A phenylalanine stands at one end of a largely helical site on the target, a bacterial PIN domain-containing protein. The binder is a 70-residue miniprotein that lays two helices against this site. All structures and binding effects described here are computed, and none is measured.

Target sequence: MKKLEIYLDTSVIGGLFDDEFKEQSIRLVEGIKGGKINGVVSEITIGELENAPDFVKLEFETYGKKLKVVQVTLEIKELAENYIKEKIITEKFFGDALHIACATVYQVDLLVSWNFKHIVNFNKISRFNAVNLKNGYKSLQIFSPMEVLFDEE

Starting binder: NRELELALARYRQAVADFNRLAAEFDRRRAAGDLSGAEIRRYKERVDEMTEEIVRTEEEYERELELALAQ

Co-folded model of the target and the binder:
Amino acid sequence: MKKLEIYLDTSVIGGLFDDEFKEQSIRLVEGIKGGKINGVVSEITIGELENAPDFVKLEFETYGKKLKVVQVTLEIKELAENYIKEKIITEKFFGDALHIACATVYQVDLLVSWNFKHIVNFNKISRFNAVNLKNGYKSLQIFSPMEVLFDEE
Amino acid sequence: NRELELALARYRQAVADFNRLAAEFDRRRAAGDLSGAEIRRYKERVDEMTEEIVRTEEEYERELELALAQ
Repeated sequence: MKKLEIYLDTSVIGGLFDDEFKEQSIRLVEGIKGGKINGVVSEITIGELENAPDFVKLEFETYGKKLKVVQVTLEIKELAENYIKEKIITEKFFGDALHIACATVYQVDLLVSWNFKHIVNFNKISRFNAVNLKNGYKSLQIFSPMEVLFDEE
Repeated sequence: NRELELALARYRQAVADFNRLAAEFDRRRAAGDLSGAEIRRYKERVDEMTEEIVRTEEEYERELELALAQ
């Protein structure tokens, strides 16, 4: 069976500590720890975690070794800038654009996030993918943790 | 509210049409069976469908605002 390769943004990591998001965030992390899914994060995620509370960083140590950490290349930055140029999200949220561009360029199976405002946003997903397609990338599947199916692997 | 329901349906249809185009484009590009002219035409269709998504989204938002004001 093929394991899903899932890019997680920082909101999933923080979601372990939010009562609303905790159950499904734990489910993903347990799937990563148990080898049922392949978790991917980027240098953006690592940088964002440096400013997180110590308890978030300590919990991340329990599963972080099982994650693939990808680099933010010039290609990724240029794609993220195109999302800004197309006014899909503003420059203030460039970090969110970088998460989407990372997942796109590295061709993960899914980007998974709790960021409903800028990432898991019905109004924006098609626009991100219009940019992806026009620039020669495969369209990206974007879900919340609630929508991820992997238990049967 | 009938007007709101119709606006939502049109918006959802515009998104569904785009997703179908995206899947078709992904599949054909992966198979290597597109000419340069065909790629340009797909990109034009992406632009056209994105404009339609924006237009129907704006109409849906306008109808939603009207419905909530009642």

At the start, the binder's first helix runs from target Phe122, past Ser126, Asn129, Ala130 and Leu133, to a loop spanning Gly136 to Ser139. Its second helix meets target Asn123, Ala130 and Lys134. Each round makes one or more swaps in the parent, the best design up to that point.

## Round 1: Asp26

If the binder is given glutamate in place of Asp26, it is predicted to bind less strongly. The longer side chain, on the first helix, keeps its contacts with target Lys138 and Ser139 and reaches Leu133. Farther away, binder Tyr11 loses its hydrogen bond to target Asn123, which may outweigh that gain. Asp26 stays.

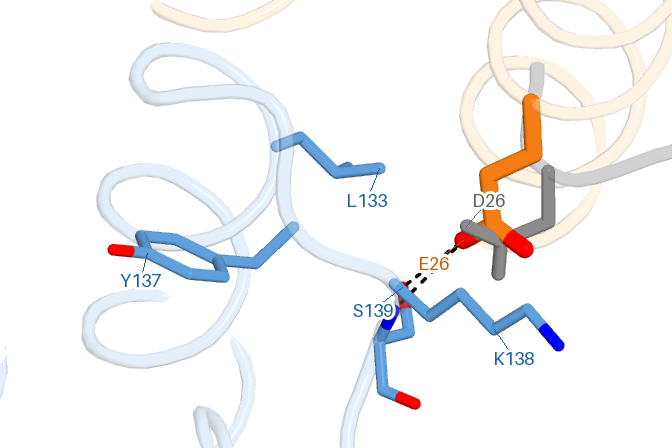
Glutamate in place of Asp26 near Leu133, Lys138 and Ser139, with the old side chain gray, the new one orange and target residues blue. Here and below, any dashes link polar atoms that lie close in one sampled model; the text follows the consensus of the predictions, so the two can differ.

## Round 2: Phe18, Val46 and Glu57

Tyrosine in place of Phe18, phenylalanine in place of Val46 and valine in place of Glu57 leave the modelled hold far looser. The variant has no reliable placement on the target. Both enlarged residues previously lay against target Ala130, so crowding is plausible, but no single swap can be blamed. None is kept.

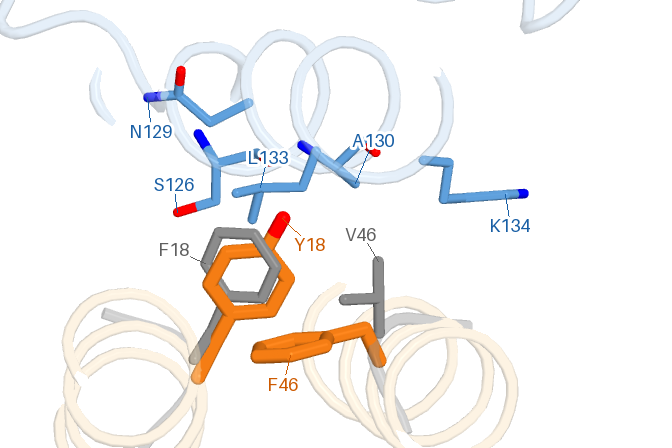
Tyrosine in place of Phe18 and phenylalanine in place of Val46, overlaid on the parent's pose near Ala130 and Lys134.

## Round 3: Tyr11, Phe18 and Lys43

Introduced together, leucine in place of Tyr11, isoleucine in place of Phe18 and glutamine in place of Lys43 compromise the predicted affinity. Leu11 gives up target Phe122 and the hydrogen bond to Asn123, while Ile18 only grazes Ser126 and Ala130. Gln43 still bonds to the backbone of target Lys134 but no longer rests against it. Thinner packing probably contributes, and the parent stands.

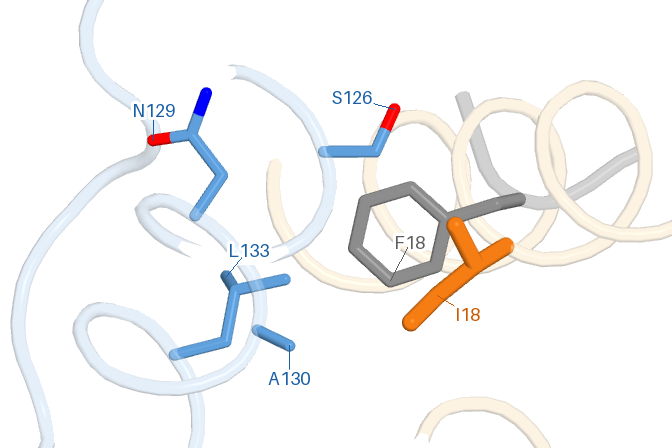
Isoleucine in place of Phe18, beside target Ser126, Asn129, Ala130 and Leu133.

## Round 4: Val54

With glycine in place of Val54, the binder is expected to bind more strongly. Neither residue makes lasting contact with the target from this second-helix position. Binder Phe18 newly reaches target Leu133, perhaps through a small shift of the helices, but the contacts do not really explain the gain. Gly54 is carried forward.

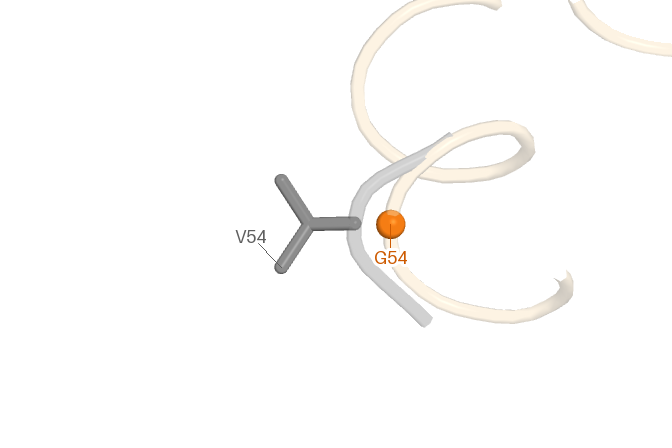
Glycine in place of Val54, with no target residue near enough to draw.

## Round 5: Asp47

Lysine in place of Asp47 greatly loosens the predicted hold. The aspartate, on the second helix, forms a salt bridge with target Lys134, whereas the variant finds no dependable binding position. Turning an attraction into a repulsion between two lysines is the likely cause. Asp47 remains.

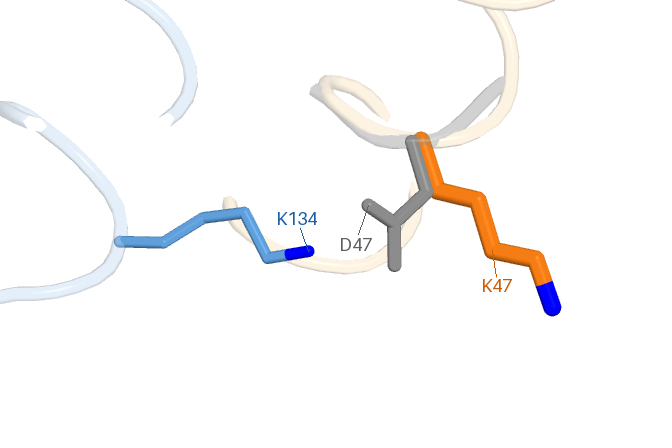
Lysine in place of Asp47, overlaid on the parent's pose beside target Lys134.

## Round 6: Ile53

Methionine in place of Ile53 improves the computed affinity. Isoleucine only brushes target Ser126 from the second helix, while the longer, flexible methionine settles against it, apparently filling a gap. Binder Asn19 also gains a hydrogen bond to Ser126, and binder Glu57 a salt bridge with target Arg127. Met53 joins the parent.

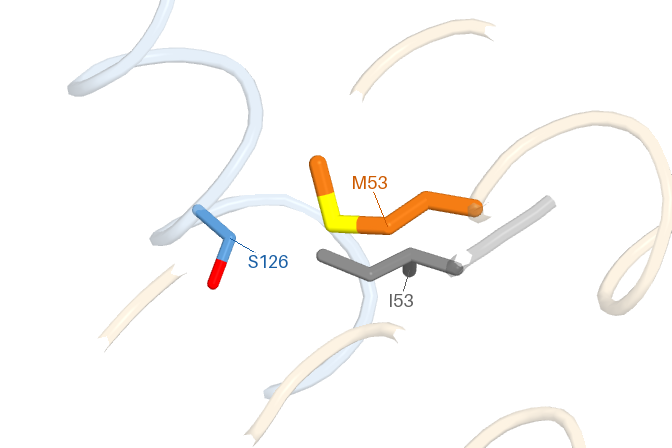
Methionine in place of Ile53, next to target Ser126.

## Round 7: Tyr11, Arg12 and Val46

If the binder takes aspartate in place of Tyr11, lysine in place of Arg12 and isoleucine in place of Val46, it is predicted to bind more strongly. Asp11 preserves the hydrogen bond to target Asn123, and both it and Lys12 touch Phe122. Ile46 covers target Ala130, Leu133 and Lys134, as valine does. These similar contacts leave the source of the gain unclear, and all three swaps are kept.

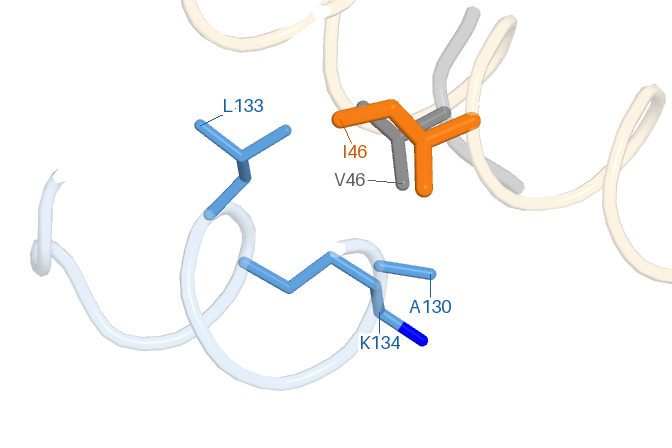
Isoleucine in place of Val46, facing target Ala130, Leu133 and Lys134.

## Round 8: Thr50

Leucine in place of Thr50 leaves the modelled hold tighter. Threonine scarcely reaches target Ala130 from the middle of the second helix, but leucine lies against Ala130, Glu86 and Arg127. It probably buries more nonpolar surface, including the carbon stems of those charged side chains. Leu50 is adopted.

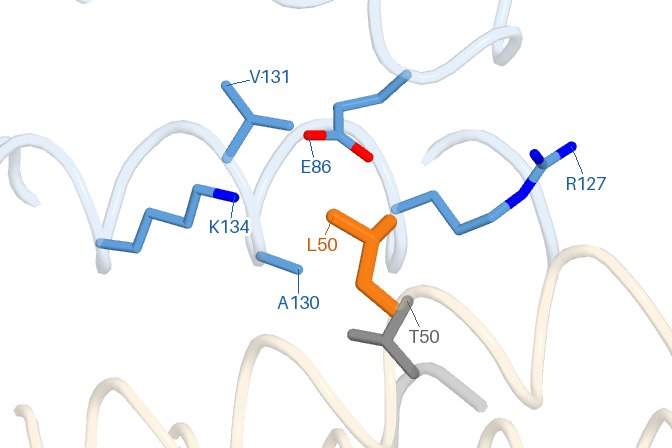
Leucine in place of Thr50, among target Glu86, Arg127, Ala130, Val131 and Lys134.

## Round 9: Arg29

Introduced late in the first helix, asparagine in place of Arg29 roughly conserves the predicted affinity. Arginine donates a hydrogen bond to the backbone of target Tyr137, while the shorter asparagine makes no persistent contact. This bond at the rim of the site seems to be worth little. The parent keeps Arg29.

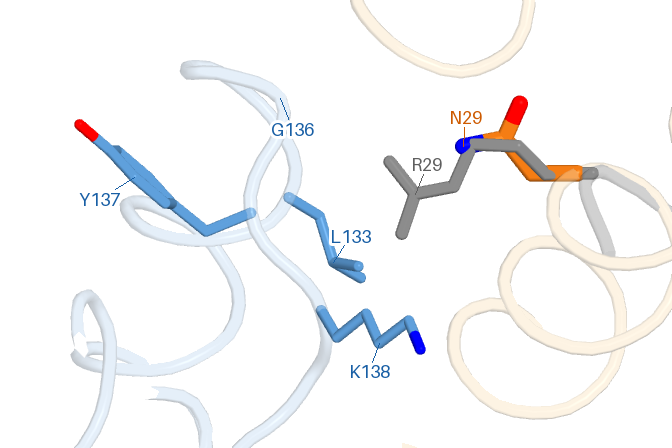
Asparagine in place of Arg29, near target Leu133, Gly136, Tyr137 and Lys138.

## Round 10: Phe25, Asp47 and Leu50

With histidine in place of Phe25, glutamate in place of Asp47 and isoleucine in place of Leu50, the binder is expected to bind much less strongly. His25 draws back from target Leu133, and Glu47 touches Lys134 without the salt bridge, despite retaining the charge. Ile50 exchanges target Arg127 for Val131 and Lys134. Any of these could contribute, and all are discarded.

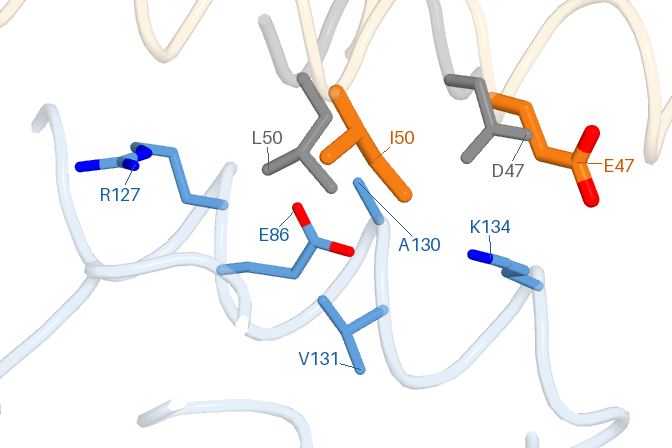
Isoleucine in place of Leu50 and glutamate in place of Asp47, near target Arg127, Val131 and Lys134.

## Round 11: Asp11, Asn19 and Asp47

Asparagine in place of Asp11, histidine in place of Asn19 and tyrosine in place of Asp47 leave the computed hold far looser. Asn11 and His19 maintain the hydrogen bonds to target Asn123 and Ser126, but binder positions 11 and 12 lose Phe122. Neutral Tyr47 cannot form a salt bridge with target Lys134. That loss fits the earlier swaps of Asp47, although it is not isolated here. The parent is unchanged.

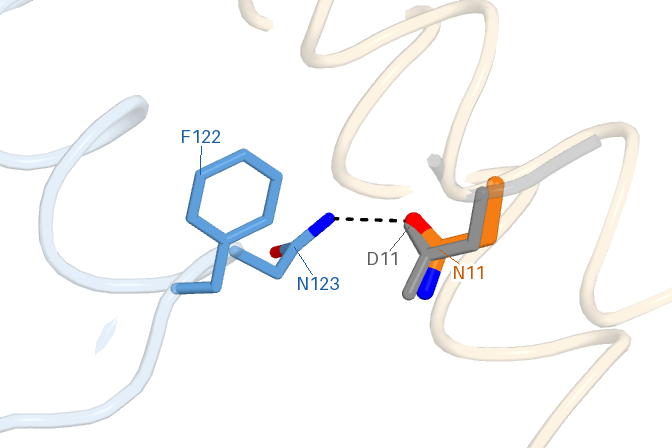
Asparagine in place of Asp11, beside target Phe122 and Asn123.

## Round 12: Glu57

Arginine in place of Glu57 gives about the same predicted affinity. From the second helix, glutamate forms salt bridges with target Lys124 and Arg127, whereas arginine retains only the contact with Asn123. These pairings may be too exposed to water to add much. Glu57 stays.

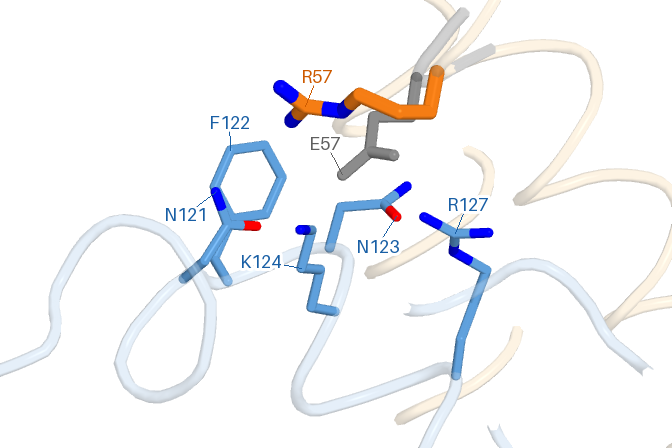
Arginine in place of Glu57, near target Asn123, Lys124 and Arg127.

## Round 13: Phe18

If the only swap is isoleucine in place of Phe18, the binder is predicted to bind far less strongly. The ring spans target Ser126, Asn129 and Ala130 at the center of the site, while isoleucine reaches just Ala130. Binder Phe25 also loses target Leu133. A broad, flat side chain appears to seat the first helix, which fits round 3. Phe18 is retained.

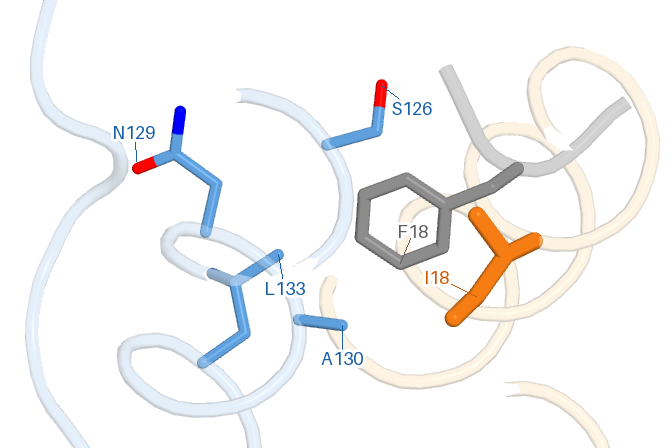
Isoleucine in place of Phe18, opposite target Ser126, Asn129, Ala130 and Leu133.

## Round 14: Glu57

Proline in place of Glu57 loosens the modelled hold greatly. Position 57 ceases to make steady contact with the target, and binder Asp11 slips off target Phe122. Since arginine forfeits the same salt bridges harmlessly, the likelier cause is proline distorting the helix or losing the contact with target Asn123. The swap is dropped.

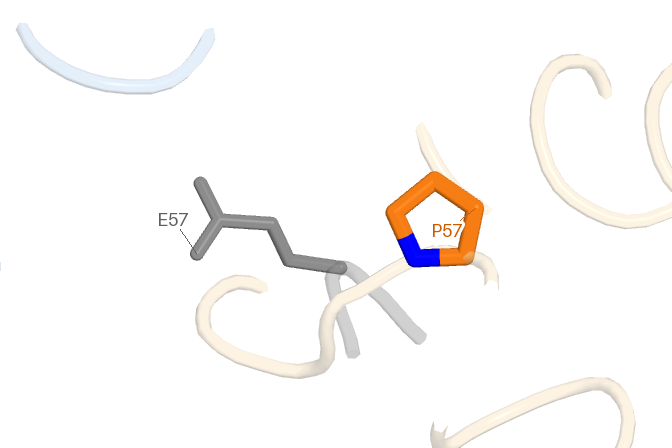
Proline in place of Glu57, with the old binder overlaid on the new pose and no target residue near enough to draw.

## Round 15: Ile46

Introduced into the second helix, alanine in place of Ile46 leaves the computed affinity essentially conserved. Alanine loses target Ala130 but still touches Leu133. Bulk here seems dispensable, perhaps because binder Phe18 and Leu50 already cover Ala130. The parent keeps Ile46.

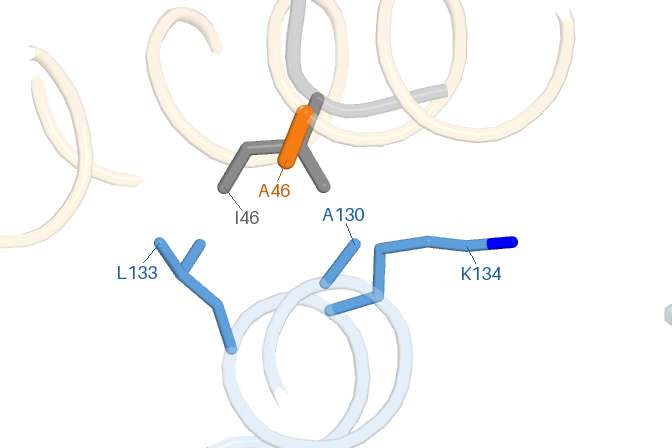
Alanine in place of Ile46, near target Ala130, Leu133 and Lys134.

## Round 16: Glu57

With lysine in place of Glu57, the binder is expected to bind about as strongly. Like arginine, lysine stays against target Asn123 and forgoes the salt bridges with Lys124 and Arg127, again suggesting that charge matters little here. Glu57 remains.

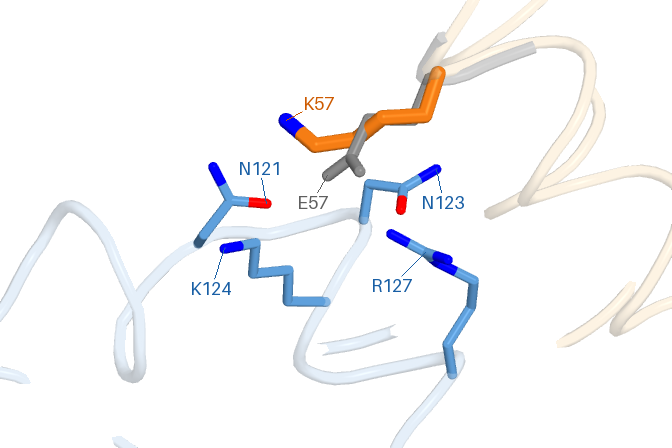
Lysine in place of Glu57, near target Asn123, Lys124 and Arg127.

## What the target wants

The best design is the parent formed in round 8, which differs from the start by Asp11, Lys12, Ile46, Leu50, Met53 and Gly54. It is predicted to bind far more strongly than the starting binder, through a confidently modelled interface.

Final binder: NRELELALARDKQAVADFNRLAAEFDRRRAAGDLSGAEIRRYKERIDEMLEEMGRTEEEYERELELALAQ

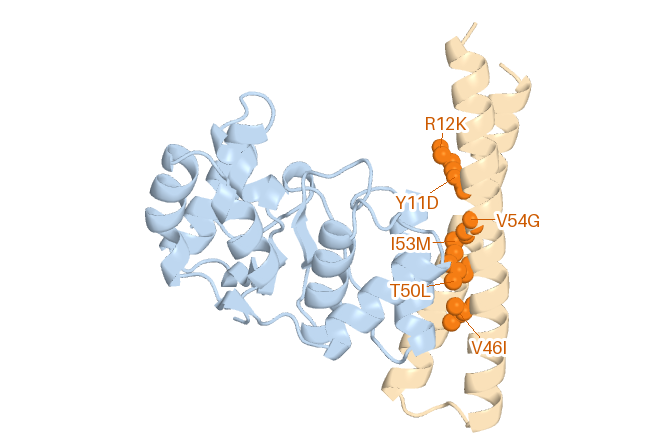
The final complex, with the target pale blue, the binder pale orange and the side chains that differ from the start as orange spheres.

The predictions favor nonpolar coverage of the target helix around Ser126 and Ala130, with phenylalanine at binder position 18, leucine at 50 and methionine at 53. They also favor aspartate at 47, paired with target Lys134, aspartate over glutamate at 26, and, for unclear reasons, glycine over valine at 54. Binder Asp11, Lys12 and Val15 cover target Phe122, and binder Phe25 meets target Leu133, though none is tested alone.

Binder positions 29 and 46 tolerate smaller side chains, and 57 accepts a long side chain of either charge. The swaps to avoid, by these predictions, are those that replace the ring at 18 with a smaller branched side chain, set a positive charge opposite target Lys134 at 47, or put proline into the helix at 57.